# Reshaping a minibinder against DMP19

The target is the DNA mimic protein DMP19 C-terminal domain-containing protein.

Target sequence: MDECKIKVKDDALRRGAEAGMDEFLKVFVDKYLEVTGGVINAETMPLLNGYQHTLLGYHFFREEVLEGGFVQLIQNGYGPYIFDNPFAKAMRLFGAKEFSKLIYEAKKIYDAHRKDLEKECSDDEFMAMYEQYEEFDDLEEAYMDMEEKVTAQIAEYVDEHLDQFAEVEQ

Starting binder sequence: MRERIKREIEKYFTPEVRERFYAFLRELNDDDDGDDEYDRPYTEEEMEELWEALIEFLIEVEERLERRRRRQ

Predicted starting complex, target first:
């Protein structure tokens, strides 16, 4: 399966940027979700390049962690996508150096407890796991404090390197 | 079965896909300014480990899908 040509309309980008950084990034992310069907597997992974995967990974990270922390992120299957991938190093490239360090710290916890964190859980077991892994609390709080800054750093990088994320059409 | 799943993954994860992955990792290495312990280039061994971890992730995704189908 070859890399997919991701195309976005110039006027959609301009409207998104006028609405704010979240709407600007959504223009790209919505296309990636459309192309992959919202599923990352062997068929869909090769359709996106590393820059696109990094941005999509941030989308999943932000949604999951703000809702239910790192335990939710990992339980929903995103652990390897974030922690066994060059995501943290790519965040340095995107200009989000503090966020990159946060992800490396979270990876230490993930690597130390991976089998337990990835076990299949009932709803009650999930809530117990969330309470058990207090080690993530400080990292979750730190992310919530930096979240708007990180999103802005990523949006600025994408705006400066549009060709890495999509082909802009008129 | 794990071996069947791996063969299916290899249909999509060709040498060309691996070369694109390694090229991306090298671009990350080139941006490295060396100002802290996390800001250092990947070695060739680390790049191979990342590739293998990616394949393992995809195997686990397919194994979960196979288990769900068997329950239905």
């Amino acid at each position: 399966m070859d890399e997919c040509k991701i195309k976005v309309k110039d006027d959609a980008l301009r409207r998104g940027a006028e609405a704010g950084m979240d709407e600007f990034l959504k223009v790209f992310v919505d296309k990636y979700l459309e192309v992959t069907g919202g599923v990352i597997n062997a068929e869909t992974m090769p359709l996106l390049n590393g820059y696109q995967h990094t941005l999509l990974g941030y989308h999943f990270f932000r949604e999951e962690v703000l809702e239910g922390g790192f335990v939710q992120l990992i339980q929903n299957g995103y652990g390897p996508y974030i922690f066994d991938n060059p995501f943290a190093k790519a965040m340095r490239l995107f200009g989000a150096k503090e966020f990159s360090k946060l992800i490396y710290e979270a990876k230490k916890i993930y690597d130390a407890h991976r089998k337990d964190l990835e076990k299949e859980c009932s709803d009650d077991e999930f809530m117990a796991m969330y309470e058990q892994y207090e080690e993530f609390d400080d990292l979750e709080e730190a992310y919530m404090d930096m979240e708007e800054k990180v999103t802005a750093q990523i949006a600025e990088y994408v705006d400066e390197h549009l060709d890495q994320f999509a082909e802009v059409e008129q | 079965m794990r071996e069947r799943i791996k063969r299916e993954i290899e249909k999509y994860f060709t040498p060309e896909v691996r070369e694109r992955f390694y090229a991306f990792l090298r671009e990350l290495n080139d941006d490295d300014d060396g100002d802290d312990e996390y800001d250092r280039p990947y070695t060739e061994e680390e790049m191979e480990e990342l590739w293998e971890a990616l394949i393992e992730f995809l195997i686990e995704v397919e194994e979960r899908l196979e288990r769900r189908r068997r329950r239905q």

All structures and outcomes here are computed by a structural model, plausible but untested by experiment.

## F24V + D33Q

What happens when the binder takes F24V + D33Q? Predicted binding is much weaker, so the starting design remains the current lead. F24, on the binder's second helix, rests against target G50, Y51 and P86, while D33, in the following loop, forms salt bridges with target R92 and K97. Neither new residue keeps a steady contact. Valine is probably too short and glutamine lacks the charge, though their effects cannot be separated.

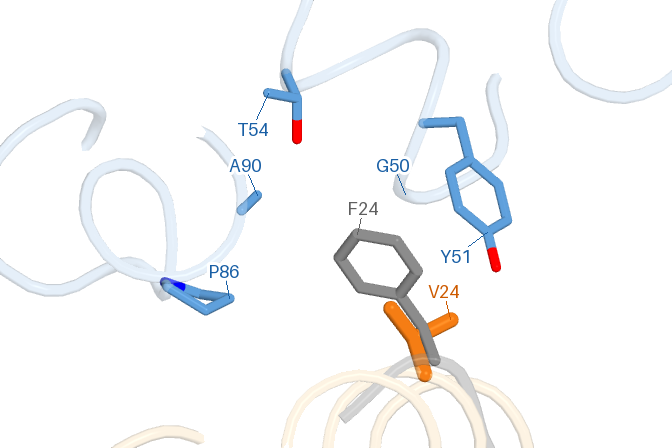
F24V near target G50, Y51 and P86, with the old side chain gray, the new one orange and target residues blue. In every panel, a dashed line is a polar contact in that particular model; some don't hold up in repeat predictions, and the text doesn't count them.

## L50F + F57V

How does the third helix respond to L50F + F57V? The design ranks lower and is dropped. Binder F50 reaches target D84 and P86 as well as the N85 that leucine touches. Binder V57, however, loses phenylalanine's hold on target M45, P80 and Y81. Uncovering that hydrophobic patch may cost more than the new contacts return.

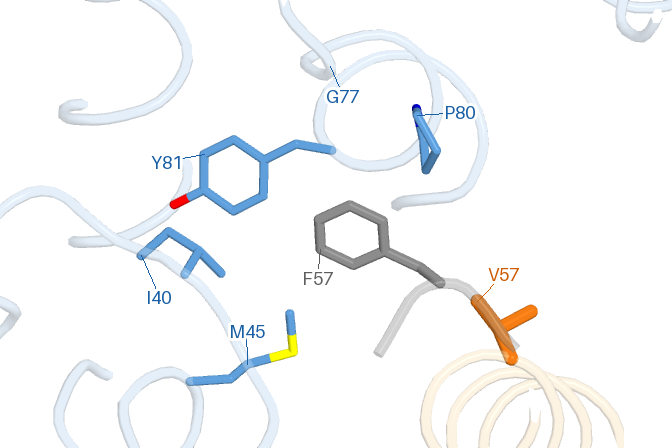
F57V beside target M45, P80 and Y81.

## F24L + E62Q

Does the binder gain from F24L + E62Q? No, the modelled interaction gets weaker and the current lead stands. Binder L24 keeps target G50 and Y51 but misses P86. Binder E62 only grazes target N41, so the loss of the ring at 24 is the likelier cause.

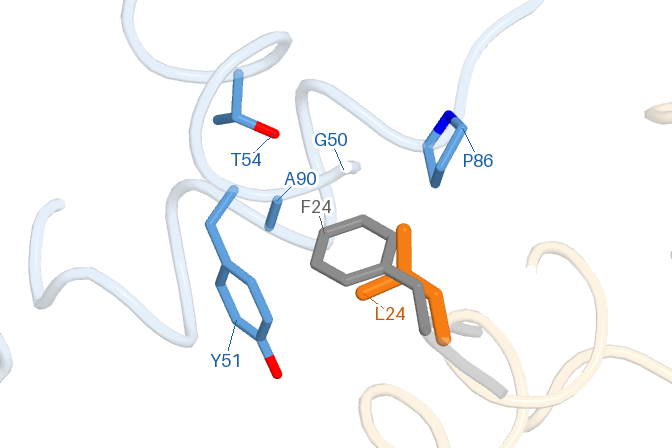
F24L near target G50, Y51 and P86.

## F24W + D32M

What comes of F24W + D32M? Predicted affinity is higher, and this design becomes the current lead. Binder W24 keeps target G50 and Y51 and trades P86 for A90. Glycine has no side chain, so a broad ring can plausibly lie close to the helix there. In the binder's loop, M32 gives up a salt bridge with target K89 and only brushes it. Tryptophan is the more obvious explanation, but the replacements are not tested separately.

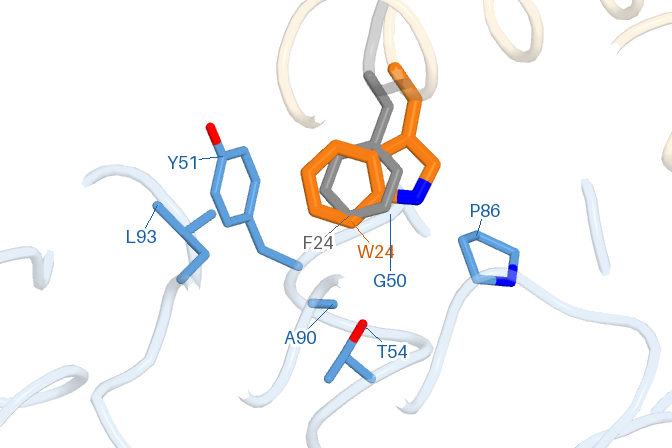
F24W among target G50, Y51, P86 and A90.

## W24L + L28N

How does the second helix fare with W24L + L28N? It gives weaker predicted binding, and the pair is discarded. Binder L24 meets the same target G50, Y51 and A90 as tryptophan, though with a smaller side chain. Binder L28 lies against target P86, K89, A90 and L93, and asparagine holds none of them steadily. A short polar group probably suits this largely greasy surface poorly.

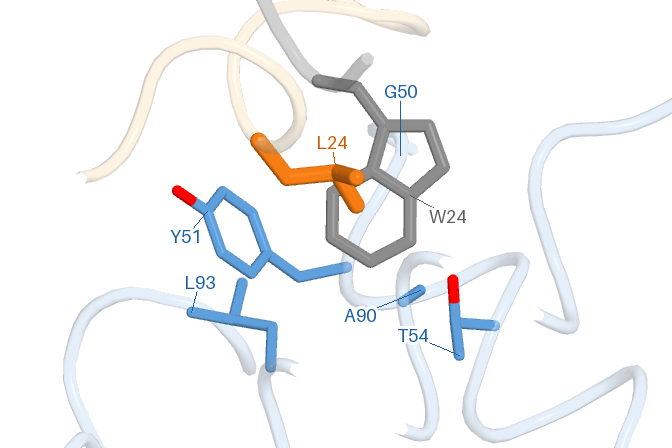
W24L near target G50, Y51 and A90, with the old binder laid onto the new pose.

## R26N + D31G

Do R26N + D31G alter the picture? The ranking stays about the same, and neither is kept. Binder position 26 has no steady target contact with either side chain. At the end of the second helix, glycine loses most of D31's contact with target L93, a pairing of charge with hydrocarbon that may be worth little.

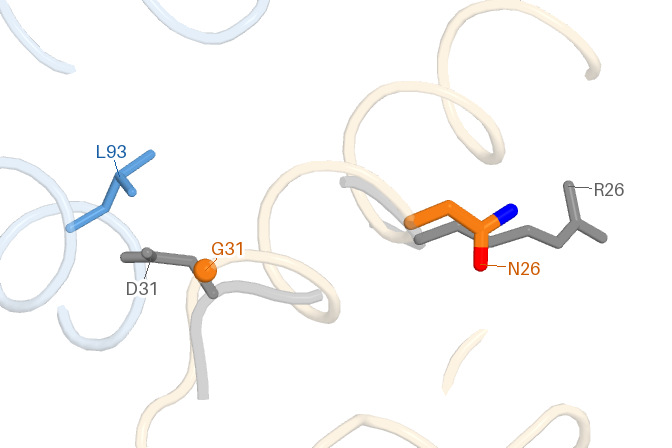
D31G and R26N, with target L93.

## Y12L + D31G

What about Y12L + D31G? Predicted affinity is essentially unchanged, as is the current lead. On the binder's first helix, L12 retains tyrosine's contacts with target A42 and E43 but loses M1, while G31 again draws away from target L93. An aromatic ring at 12 appears optional.

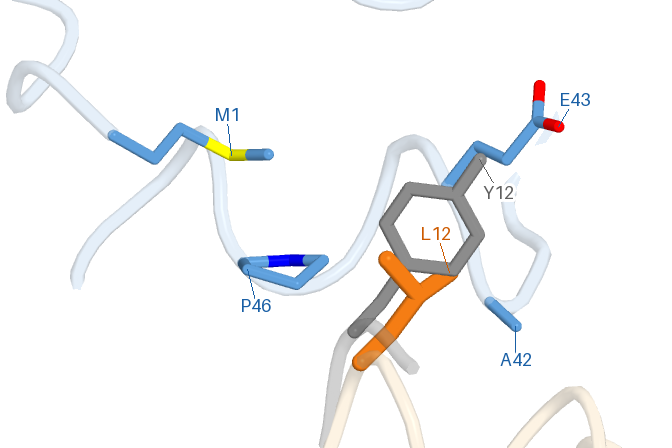
Y12L beside target M1, A42 and E43.

## D31G + Y38E

Where do D31G + Y38E leave the binder? They leave it about level in rank and are not adopted. Binder Y38, in the long loop, hydrogen-bonds to target E105 and K108. Glutamate loses those bonds but stays against target Y104 and makes backbone hydrogen bonds with K89 and Y104, which may compensate. Binder G31 again has little contact with target L93.

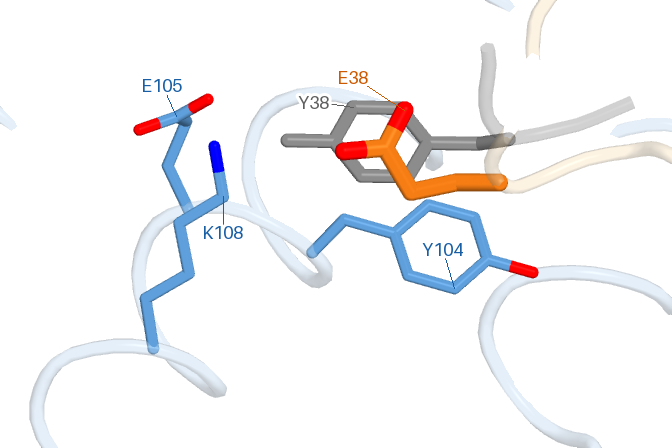
Y38E near target Y104, E105 and K108.

## R40D + L50Y

What is the effect of R40D + L50Y? The modelled interaction gets weaker, so both are set aside. Binder position 40 keeps its backbone hydrogen bond to target K89 despite the reversed charge. Binder Y50 presses against target D84 and N85, which leucine only skims in the current lead. Elsewhere, binder D33 loses its salt bridges to target R92 and K97. Both designs with a ring at 50 rank lower, hinting that bulk is unhelpful there, though each has a second replacement.

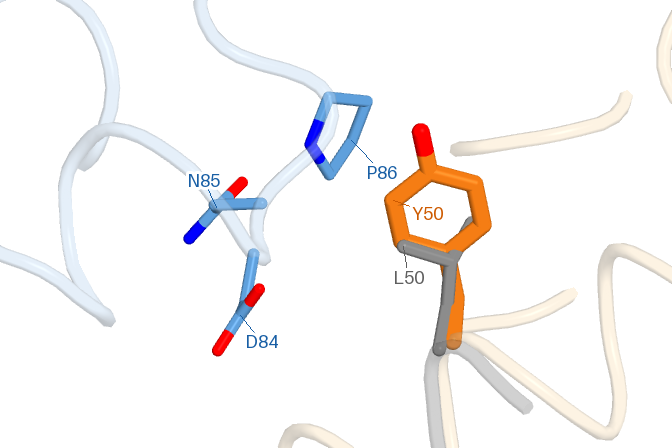
L50Y beside target D84, N85 and P86.

## E27F + R64Y

Do the rings of E27F + R64Y make a difference? Predicted binding hardly moves, and the current lead stays. Binder F27 exchanges glutamate's hydrogen bond to target Y51 for nonpolar contact with Y51 and L93, perhaps an even trade. Binder Y64 loses arginine's faint contact with target Q75, N76 and G77.

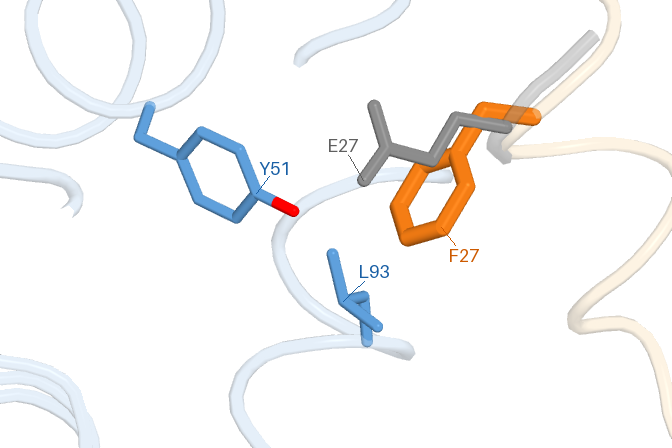
E27F beside target Y51 and L93.

## F13I + D39G

What follows from F13I + D39G? The design ranks higher and takes over as the current lead. Between the binder's first two helices, I13 keeps target A42 and P46 but lets go of M45. Binder G39 gives up aspartate's salt bridge to target R92, while binder V61 gains contact with target N41. These changes do not readily explain the gain. Glycine might relax the loop, or isoleucine might fit more comfortably, but neither is isolated.

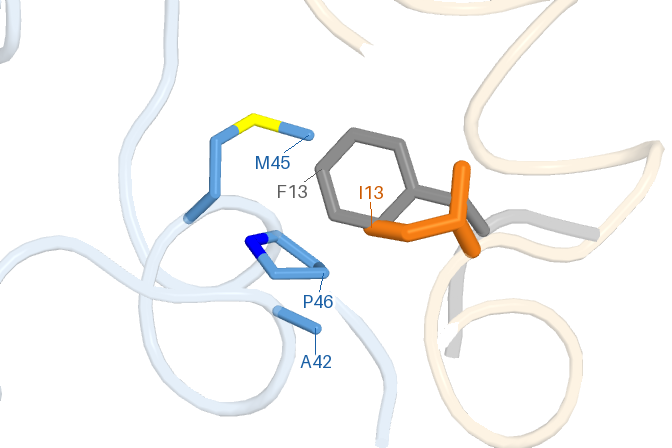
F13I near target A42, M45 and P46.

## Y38E + F57W

How do Y38E + F57W compare? Predicted affinity stays about level, and they are not carried forward. Binder E38 keeps tyrosine's contacts with target K89 and Y104 and adds a salt bridge to K101. Binder W57 retains target P80 and Y81 and extends to I40. The extra contacts bring no evident benefit.

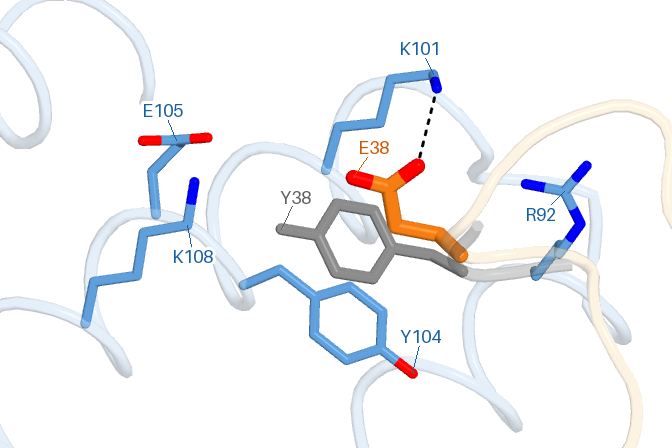
Y38E among target R92, K101 and Y104.

## D31G + L54P

What do D31G + L54P do? Predicted binding is weaker, and the current lead holds. Binder L54 rests on target M45, whereas proline only grazes N85 and, lacking a backbone NH, tends to disrupt a helix. Binder G31 again loosens its contact with target L93, but it appears in three earlier steps with level outcomes, which points to proline as the cause.

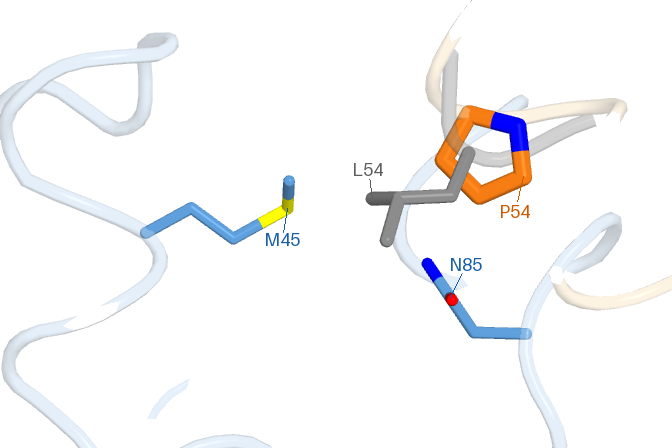
L54P near target M45 and N85.

## L25I + F57W

Does the ranking shift with L25I + F57W? Not appreciably, so neither is retained. Binder I25 touches target P86 just as leucine does. Binder W57 again adds target I40, while binder V61 loses target N41. Either ring at 57 seems to cover the patch adequately.

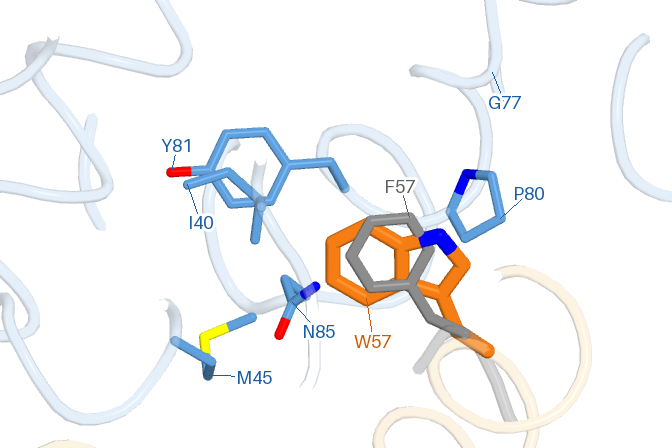
F57W beside target I40, P80 and Y81.

## Y12L + F57W

How does the binder take Y12L + F57W? The modelled interaction is about as strong as before, leaving the current lead in place. Binder L12 stays against target A42 and E43 without tyrosine's hydrogen bond to E43, and binder W57 spans target I40, P80 and Y81. That hydrogen bond looks dispensable.

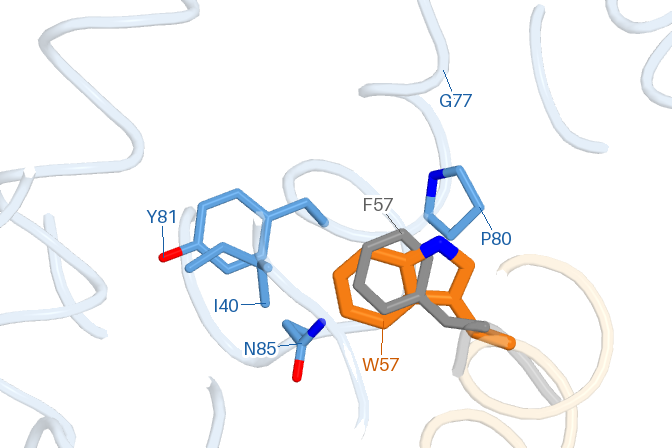
F57W with target I40, P80 and Y81.

## Y12F + Y42F

What happens when Y12F + Y42F remove two hydroxyl groups? Predicted affinity is much the same, and the pair is not kept. Binder F12 loses the hydrogen bond to target E43 but touches M1, A42 and E43. In the loop, binder F42 keeps tyrosine's contacts with target P86 and K89. Neither hydroxyl appears necessary.

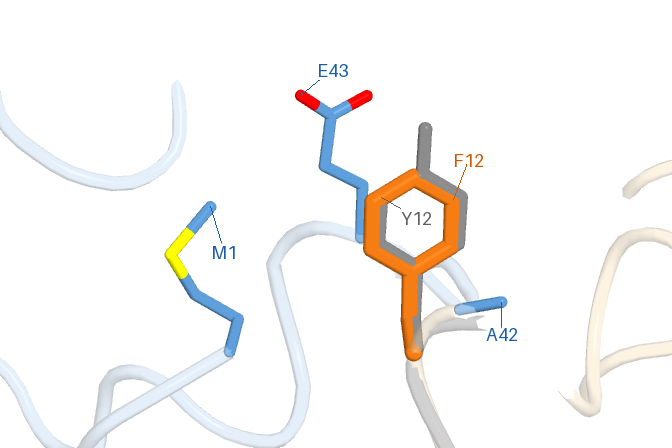
Y12F beside target M1, A42 and E43.

## The resulting binder

The best design carries F13I + F24W + D32M + D39G. It ranks far higher than the start, and its interface is predicted with confidence.

Final binder sequence: MRERIKREIEKYITPEVRERFYAWLRELNDDMDGDDEYGRPYTEEEMEELWEALIEFLIEVEERLERRRRRQ

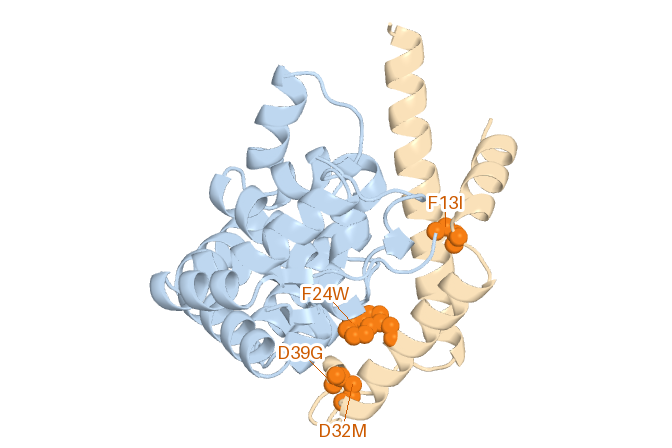
The whole final complex, with the target pale blue, the binder pale orange and side chains that differ from the start as orange spheres.

## What this target favors

The predictions favor a hydrophobic center on the binder: a large ring at 24, tryptophan in the best design, over target G50, Y51 and A90; leucine at 28 against target P86, A90 and L93; leucine at 54 on target M45; and phenylalanine or tryptophan at 57 over target P80 and Y81. Since replacements come in pairs, these preferences are inferences.

Binder D33, D35 and D36 offer negative charge to target R92, K97 and K101, although both improvements remove another aspartate from that loop, so not every salt bridge is needed. The best design has methionine at 32, glycine at 39 and isoleucine at 13. Binder positions 12, 25, 27, 31, 38 and 42 tolerate the alternatives tried.

The predictions argue against smaller aliphatic side chains at binder 24 or 57, a short polar one at 28, proline at 54 and, more tentatively, rings at 50.